# Mutating a minibinder against a maleylpyruvate isomerase domain protein

The target is a protein containing a mycothiol-dependent maleylpyruvate isomerase metal-binding domain.

Target sequence: MECMTTPADVPDVRDPEQPGRLLTIERDALIPLLRSRADEDFALPVAACPGWSVRALLAHCSAALTRVVENRFEEGVFSPAANDRDIAERDGWTNARVVDELERGLSEAGPVIARADGKLDGLALGEWVHAGDVRETFGEPGAYGGAGLPDALALLARLTRERGHVPLHADLDDQDEPLRLGESGGERPPGRFIGDGPTLVRLCTGRPVDGAPGFELAGVEAKELNIFA

The site centres on strands carrying the target's His169, Asp171, Arg180, Arg192, Ile194 and Glu216. Beside them runs a loop containing Asp173, Asp176, Glu177 and Pro178, and the target's N-terminal segment lies at one edge.

The binder has 82 residues and meets this site mainly through helix 1, helix 4 and its N-terminal loop.

Starting binder: MRKRRNLSKEQRIRKAVYYILFVFTDRYPSIKFTEEDVERIVSALLKLENEEDVKKAIEVLFELLDIDEEDQEFVLRIYEGD

Predicted structure:
Amino acid sequence: MECMTTPADVPDVRDPEQPGRLLTIERDALIPLLRSRADEDFALPVAACPGWSVRALLAHCSAALTRVVENRFEEGVFSPAANDRDIAERDGWTNARVVDELERGLSEAGPVIARADGKLDGLALGEWVHAGDVRETFGEPGAYGGAGLPDALALLARLTRERGHVPLHADLDDQDEPLRLGESGGERPPGRFIGDGPTLVRLCTGRPVDGAPGFELAGVEAKELNIFA
Amino acid sequence: MRKRRNLSKEQRIRKAVYYILFVFTDRYPSIKFTEEDVERIVSALLKLENEEDVKKAIEVLFELLDIDEEDQEFVLRIYEGD
Repeated sequence: MECMTTPADVPDVRDPEQPGRLLTIERDALIPLLRSRADEDFALPVAACPGWSVRALLAHCSAALTRVVENRFEEGVFSPAANDRDIAERDGWTNARVVDELERGLSEAGPVIARADGKLDGLALGEWVHAGDVRETFGEPGAYGGAGLPDALALLARLTRERGHVPLHADLDDQDEPLRLGESGGERPPGRFIGDGPTLVRLCTGRPVDGAPGFELAGVEAKELNIFA
Repeated sequence: MRKRRNLSKEQRIRKAVYYILFVFTDRYPSIKFTEEDVERIVSALLKLENEEDVKKAIEVLFELLDIDEEDQEFVLRIYEGD
């Protein structure tokens, strides 16, 4: 019988295939959804990304993955200004063309991210979170959930530990093992969370929880959990 | 406040045991528990018929493993669902 620890308790060994696995799972779910939507739906505003339509968000996502595949990382890449230029470069494209570029990026970026020593893992998590933003905008079930959630939670936990975010111990509804987020061994005692994984993701990415199932958060403020603040 | 979750007795016991061992091995990282060890603890707790006896047994684990008060309170929140 193997020794049991939670993912948060194992030595912090990066799984280089995890980001690519997350992107592939999301490709398989998101791309058919996008292809089923009328062009009018791509004009809908995305609440989590003020100033962006679904089209703008998708153009940003596809451009970012294409830069990864093509190894194009000039100074200032992924800044707000660079992201806006990426979106503007696609203004003349059909929605179908943007979706085709996104599909290729989701398919091809994984091996490049695997070789990047963790530097692009946050990009993969961000793409998955943005797919949740799209689902939220369309009123689709399962925003910030689904088959990719275990990989997304593991990435979130590891990235928050590596970056020294506020410590949190999470009891998640759909798993027995607790999840550790944020720094360990620091002076601050960990916060405590009880709830489902999608709600934890929303808190950690600054997305609203108003309609989420009941959860408990103690010892930390919700705004402190936001990794994008 | 979150209402009591609709988890089975076994699920609540498992979550409590995993959390106890999680915080214990954080303090003593050289100590490992196999999946079989976890199942033995869970099985023993499942033999207790009523909720109060399970809770008392969990509290004995807190004492045996020197679990601090904040973690004890959290484990009881996990188990009781209040």

All structures and binding outcomes here are computer predictions, not measurements. Each step mutates the incumbent, the best binder so far, and is compared with it.

Step 1. R5K and I78N change the binder's loop residue Arg5, which forms salt bridges with the target's Asp171 and Asp173, and helix 4's Ile78, which packs against Asp171. Under this pair, the interface is predicted to become much weaker, and the starting design remains the incumbent. The model finds no reliable docking arrangement. Either the altered charged group or the loss of a hydrophobic side chain could be responsible.

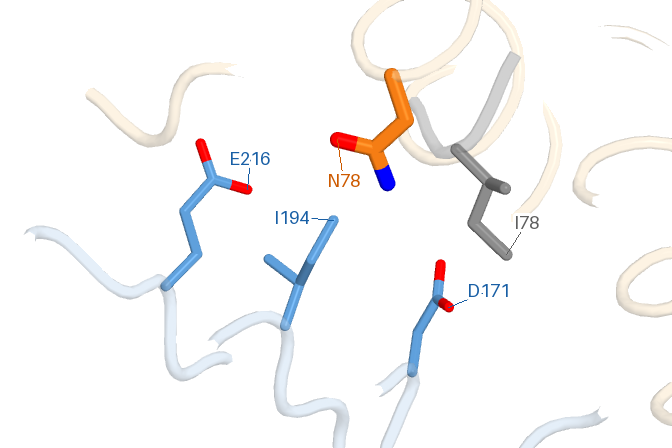
I78N is shown near the target's Asp171, Ile194 and Glu216, with the old side chain gray, the new one orange and target residues blue. Throughout, dashed lines are the polar contacts of just the one model drawn; the text goes by what most predictions agree on, which may be fewer bonds.

Step 2. I78K alone replaces the same binder isoleucine resting against the target's Asp171. Here the mutation sharply lowers predicted binding and is dropped. Again no dependable pose emerges. A lysine beside an aspartate looks attractive on paper, but this position probably needs nonpolar packing more than an opposite charge.

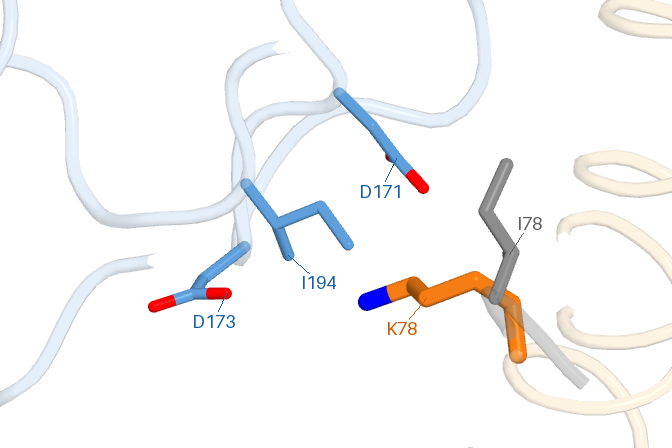
I78K is shown with the target's Asp171, Asp173 and Ile194.

Step 3. K15M comes with D71E. The binder's Lys15, on helix 1, forms a salt bridge with the target's Asp171, hydrogen-bonds to the backbone of Leu172 and Gln175, and packs on Asp176. Its Asp71, on helix 4, pairs with the target's Arg192. If both mutations are engineered in, the target is expected to find the binder a far looser partner, so neither is kept. The variant cannot be placed with confidence. Methionine lacks the amino group behind lysine's polar contacts, a plausible cause, though the longer acid at 71 may also contribute.

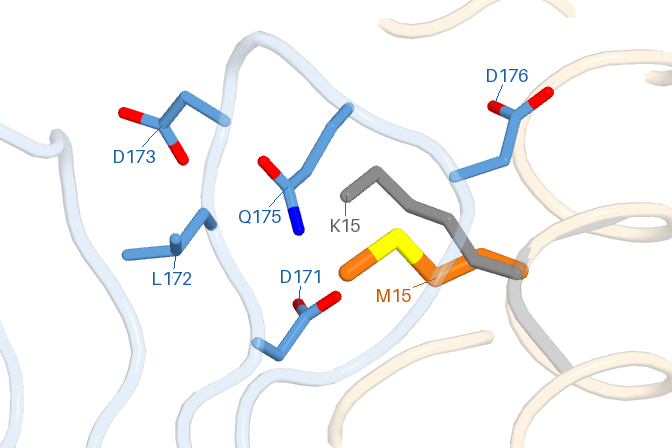
K15M, with the variant laid onto the earlier design's pose, is shown beside the target's Asp171, Leu172, Gln175 and Asp176.

Step 4. Y19W replaces the binder's Tyr19 on helix 1, which hydrogen-bonds to the target's His169 and packs against His169 and Pro178. The mutation leaves an about equally good binder in the prediction, and the incumbent stays. Tryptophan gives up the hydrogen bond, keeps the packing and also reaches the target's Asp171 and Arg192. This suggests that an aromatic ring can serve here without the hydroxyl.

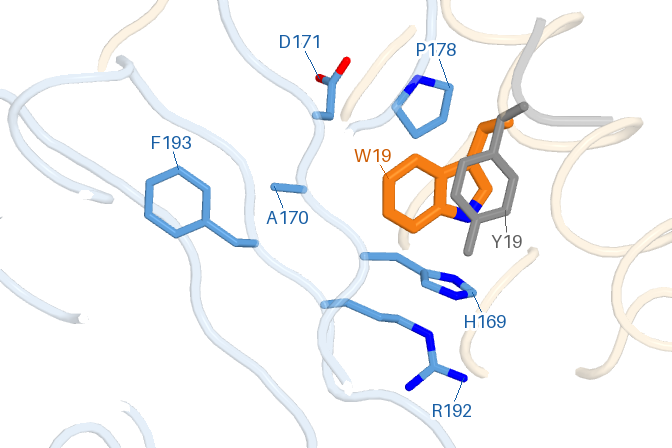
Y19W is shown among the target's His169, Asp171, Pro178 and Arg192.

Step 5. K32Y, E70K and R77P arrive together. The binder's loop residue Lys32 has no steady target contact, while on helix 4 Glu70 grazes the target's Arg192 and Arg77 forms a salt bridge with Glu216. Introduce all three and what you get is a steep decline in predicted binding, so they are discarded. No convincing complex is modelled. Proline removes the salt bridge and tends to disrupt helices, and lysine at 70 could repel the target's Arg192, but the effects cannot be separated.

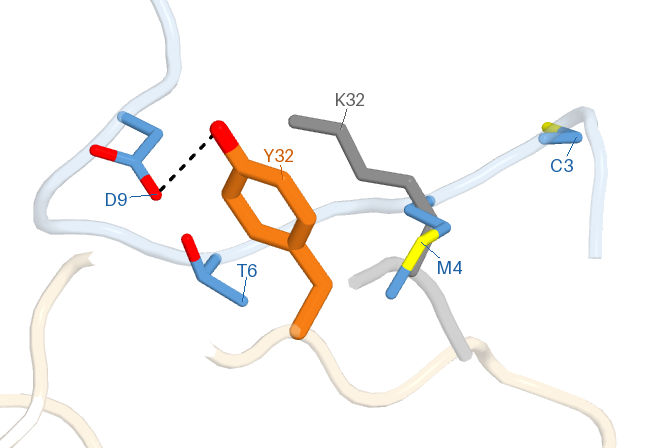
K32Y is shown near the target's Cys3, Met4, Thr6 and Asp9.

Step 6. E63K reverses the charge of the binder's Glu63, a helix 3 residue with no steady target contact. Under E63K, the modelled interface becomes stronger, and this variant is the new incumbent. Lys63 makes no steady contact either, so contacts do not explain the gain. A more favorable overall charge toward an acid-rich site is one possibility.

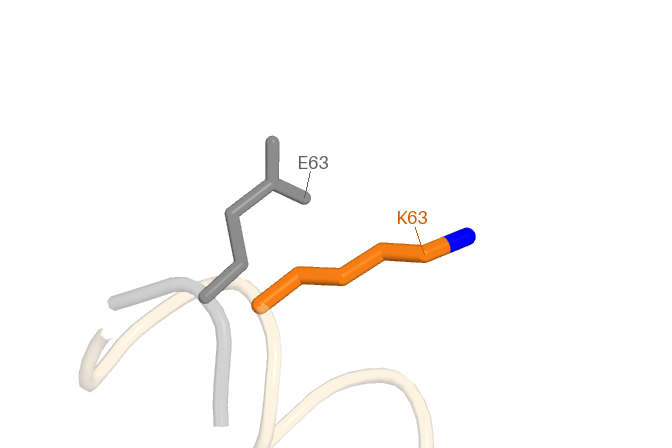
E63K is shown with no target residue close enough to draw.

Step 7. D26K and F74L alter the binder's Asp26 on helix 1, which pairs with the target's Arg180, and Phe74 on helix 4, which packs against Arg192 and Ile194. Here the pair greatly lowers computed binding and is set aside. The binder has no trustworthy pose. Lysine would put like charges together at the target's Arg180, and leucine offers less packing surface than phenylalanine; either might account for the loss.

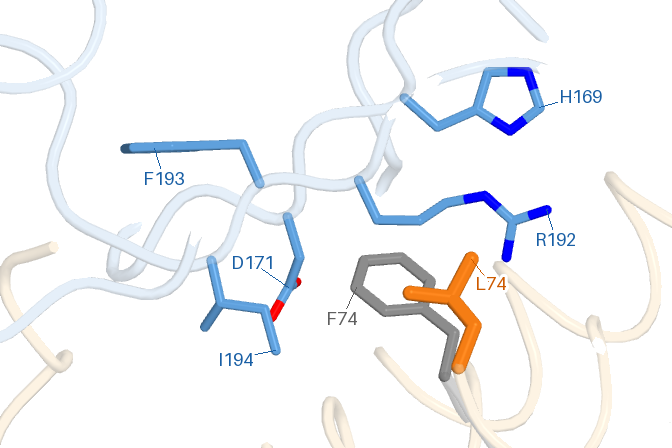
F74L, with the variant laid onto the earlier design's pose, is shown near the target's Arg192, Phe193 and Ile194.

Step 8. F33Y adds a hydroxyl to the binder's Phe33, a loop residue whose backbone hydrogen-bonds to that of the target's Met4. With this mutation engineered in, the target is predicted to find a much looser partner, and the incumbent holds. Tyr33 packs on the target's Ala8 instead, the pose shifts, and the binder's Arg5 loses its packing on the target's Ile194. The shifted arrangement may fit poorly with the rest of the interface as it stands.

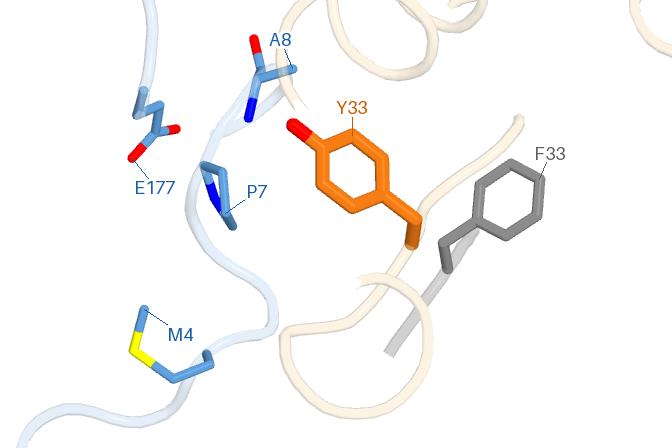
F33Y is shown with the target's Met4, Pro7, Ala8 and Glu177.

Step 9. Y18K replaces the binder's Tyr18 on helix 1, which lies against the target's Met4, Asp176 and Glu177. The mutation leaves a weaker binder by prediction and is not kept. Lysine still packs on both acids and forms a salt bridge with Glu177, but loses Met4. Meanwhile the binder's Arg4 takes over from Arg5 in pairing with the target's Asp171 and Asp173, and Arg5 leaves Ile194. The broad ring seems to be worth more than the new charge pair.

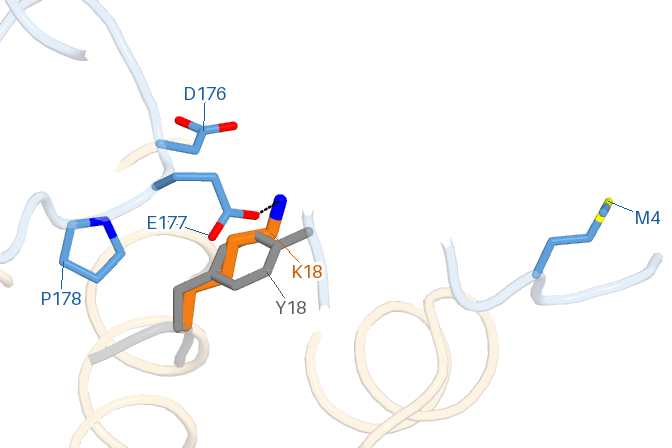
Y18K is shown beside the target's Met4, Asp176, Glu177 and Pro178.

Step 10. Y19F, F22L and F33Y are combined. On the binder's helix 1, Tyr19 hydrogen-bonds to the target's His169 and packs on it and Pro178, while Phe22 packs on His169, Pro178 and Arg180. The binder's Phe33 has its backbone bond to the target's Met4. Introduce this trio and you get an improvement in predicted binding, and a new incumbent. Phe19 loses the hydrogen bond but adds packing on the target's Asp171, Leu22 keeps its predecessor's partners, and Tyr33 meets Ala8. The pose shifts: the binder's Tyr18 reaches the target's Pro178, and its Asp26 trades the Arg180 salt bridge for a hydrogen bond and packing with His169. Its Arg5 and Arg77 lose packing on the target's Ile194 and Glu216, respectively. Since F33Y alone was unfavorable, the smaller side chains at 19 and 22 may let helix 1 settle into the shifted pose, though neither is tested singly.

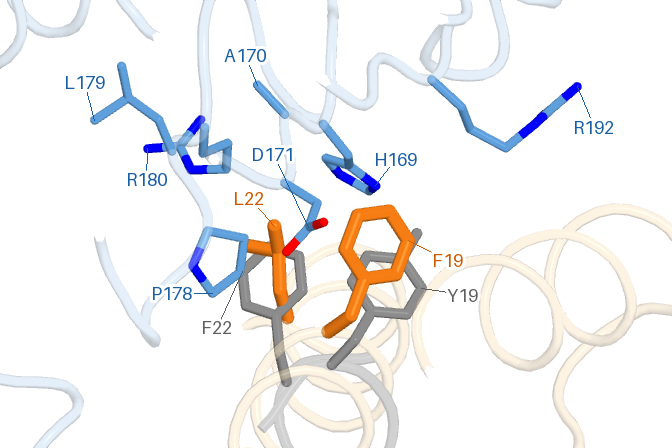
F22L and Y19F are shown against the target's His169, Asp171, Pro178 and Arg180.

Step 11. K15A and L22E both fall on helix 1. The binder's Lys15 engages the target's Asp171 and the loop that follows it, and Leu22 sits against His169, Pro178 and Arg180. Under these mutations, the interface is expected to become far weaker, and the incumbent is unchanged. No reliable pose is found. As in step 3, the lysine's amino group is gone, and this time a charge also enters a packed position. Both are plausible causes.

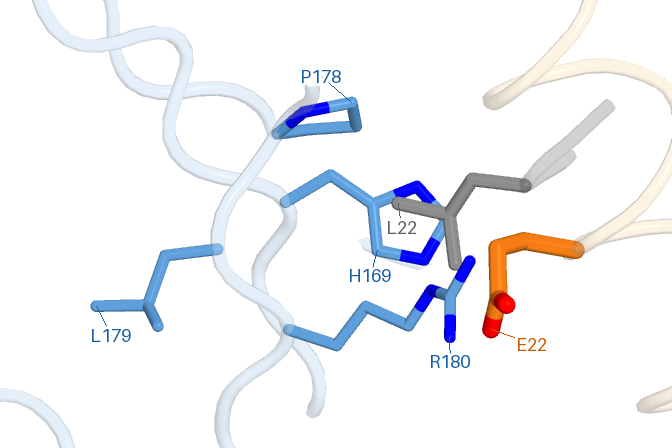
L22E is shown with the target's His169, Pro178 and Arg180.

Step 12. K3E and R77H change the binder's loop residue Lys3, which only brushes the target's Gly214, and Arg77, the helix 4 partner of the target's Glu216. Here the pair keeps predicted binding roughly steady and is not carried forward. Glu3 has no steady contact, His77 hydrogen-bonds to and packs on Glu216, and the binder's Phe74 loses contact with the target's Phe193. A hydrogen bond can apparently stand in for this salt bridge.

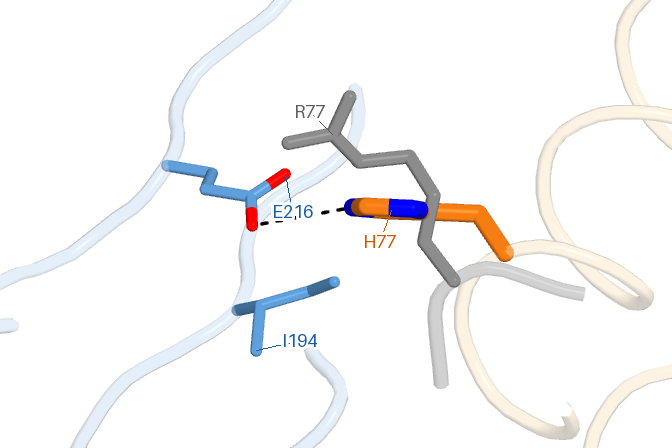
R77H is shown near the target's Ile194 and Glu216.

Step 13. Q11R replaces the binder's Gln11 on helix 1, which makes only glancing contact with the target's Asp176. If it is engineered in, the target should find an essentially unchanged partner, according to the model, so Gln11 stays. Arg11 does form a salt bridge with Asp176. Such pairs often yield little when water competes for both charges, which may be the case here.

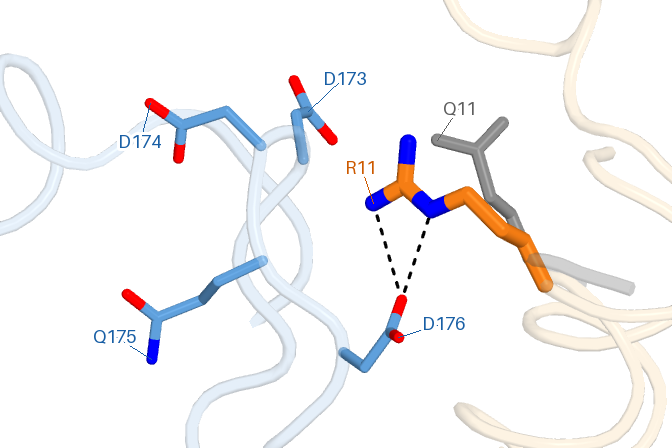
Q11R is shown beside the target's loop from Asp173 to Asp176.

Step 14. M1N, R4K and L22Q are made together. The binder's Met1 and Arg4, in its N-terminal loop, have no steady contacts in this comparison, while Leu22 packs on the target's His169, Pro178 and Arg180. The trio leaves a much weaker predicted binder and is dropped. Asn1 skims the target's Gly214, and Lys4 has no steady partner. Gln22 makes backbone-involving hydrogen bonds with Pro178 and Arg180 but no longer packs on His169. Elsewhere, the binder's Phe19 moves from the target's Asp171 to Arg192, its Asp26 loses a bond to Ser184, and its Thr25 and Tyr33 gain contacts with Arg180 and Asp9, respectively. Together with step 11, this suggests that position 22 prefers a nonpolar residue, although neither step isolates it.

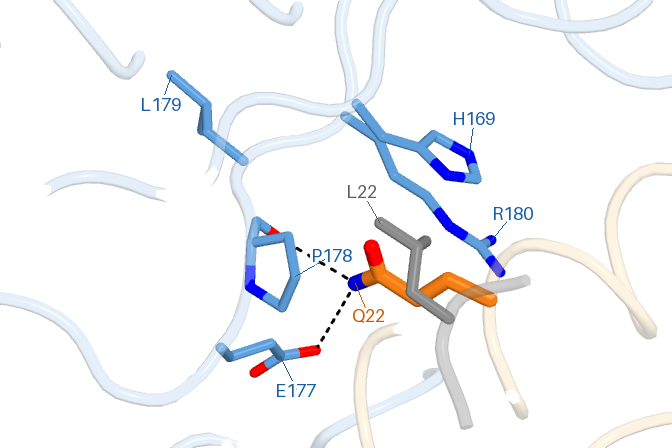
L22Q is shown with the target's His169, Pro178 and Arg180.

Step 15. E70D and R77K preserve charge on helix 4, where the binder's Glu70 grazes the target's Arg192 and Arg77 pairs with Glu216. Introduce them and the result is an improvement in computed binding, making this variant the incumbent. Asp70 still only grazes Arg192, and Lys77 keeps the salt bridge. The contacts do not explain the gain, and neither mutation can be credited alone.

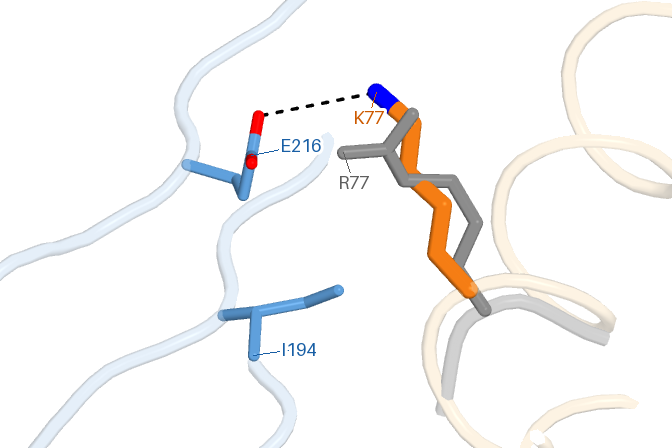
R77K is shown near the target's Ile194 and Glu216.

Step 16. F24Y and D70T change the binder's Phe24, on helix 1 with no steady target contact, and Asp70, at the fringe of the target's Arg192. Under this pair, the predicted interface becomes weaker, and both are discarded. Tyr24 also lacks a steady contact, while Thr70 packs on Arg192. Losing a negative charge near that arginine may matter, or the new hydroxyl at 24 may disturb the binder's own packing.

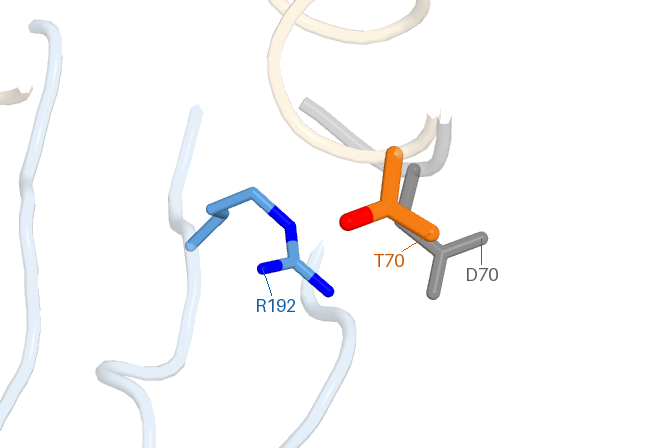
D70T is shown beside the target's Arg192.

Step 17. L21Q replaces the binder's Leu21, a helix 1 residue without steady target contact. Here the mutation keeps modelled binding about level, and the incumbent stays. Gln21 lightly touches the target's Thr6. The binder's Arg14 gains a salt bridge with the target's Asp176, and its Lys15 a bond to the Asp173 backbone. Its Tyr18 and Asp26 lose contact with the target's Pro178 and Ser184, respectively, so the changes may simply cancel.

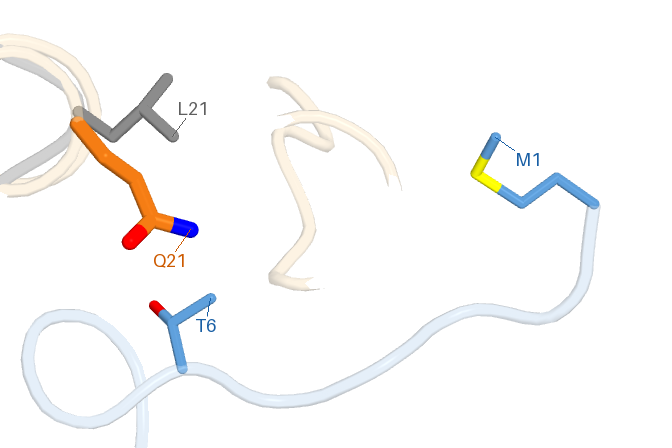
L21Q is shown near the target's Met1 and Thr6.

Step 18. S30F, E35Y and I78N are combined. The binder's loop residue Ser30 has no steady contact, Glu35 on helix 2 sits near the like charge of the target's Glu177, and Ile78 packs on Asp171 and Ile194. If all three are engineered in, the target is predicted to find a far looser partner, so none is retained. Phe30 makes no steady contact, while Tyr35 packs on the target's Thr6 and Pro7 and hydrogen-bonds to Glu177. Asn78 keeps Ile194 but loses Asp171. The binder's Phe19 also leaves Asp171, its Asp26 loses the His169 hydrogen bond, and its Phe74 leaves the target's Phe193. Given steps 1 and 2, replacing Ile78 is the leading suspect, though unproven in this combination.

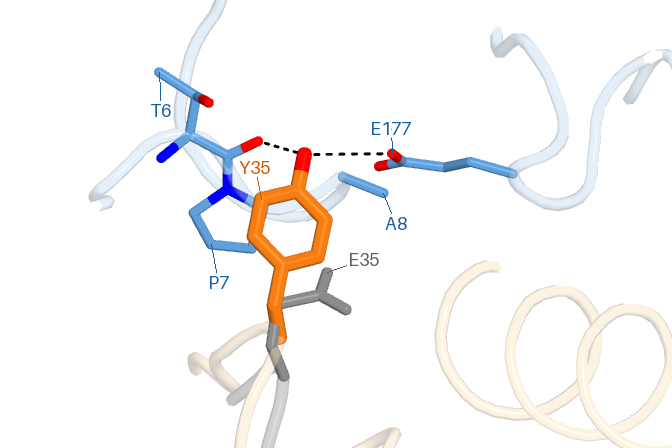
E35Y is shown with the target's Thr6, Pro7, Ala8 and Glu177.

The best design overall comes from step 15 and carries Y19F, F22L, F33Y, E63K, E70D and R77K. It is predicted to bind far better than the starting design, with a confidently modelled interface.

Final binder: MRKRRNLSKEQRIRKAVYFILLVFTDRYPSIKYTEEDVERIVSALLKLENEEDVKKAIEVLFKLLDIDEDDQEFVLKIYEGD

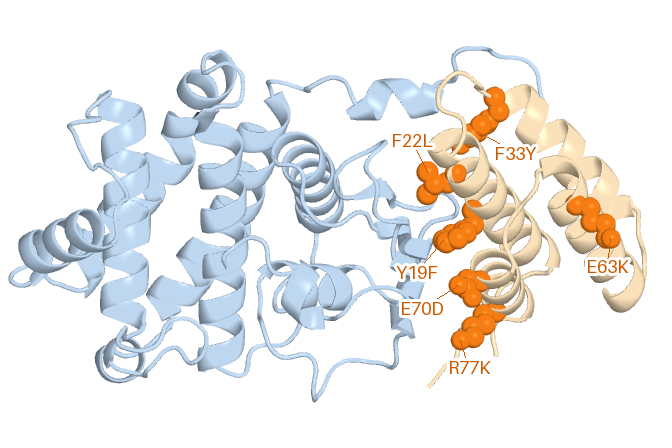
The whole final complex is shown with the target pale blue, the binder pale orange and the side chains that differ from the start as orange spheres.

For this target, the predictions favor nonpolar packing surrounded by well-placed charges. On binder helix 1, they favor tyrosine at 18 against the target's Asp176 to Pro178, an aromatic ring at 19, and a hydrophobic residue such as leucine at 22 against His169, Pro178 and Arg180. On helix 4, they favor Phe74 over the target's Arg192 and Ile194, and Ile78 against Asp171 and Ile194.

The favored polar residues are the binder's Lys15 and an N-terminal arginine (Arg4 in the final model) facing the target's Asp171 region, Asp26 facing His169 and Ser184, Asp71 facing Arg192, and a basic or hydrogen-bonding residue at 77 facing Glu216. Lys63 and an acid at 70 are also preferred, for less clear reasons. Much of this evidence comes from combined mutations, so individual roles remain inferences.

The predictions argue against polar or charged replacements at binder positions 22 and 78, removing Lys15, proline in helix 4, and trading the ring at 18 for a salt bridge. They also caution against judging a mutation outside its context, since F33Y is unfavorable alone yet belongs to the best design.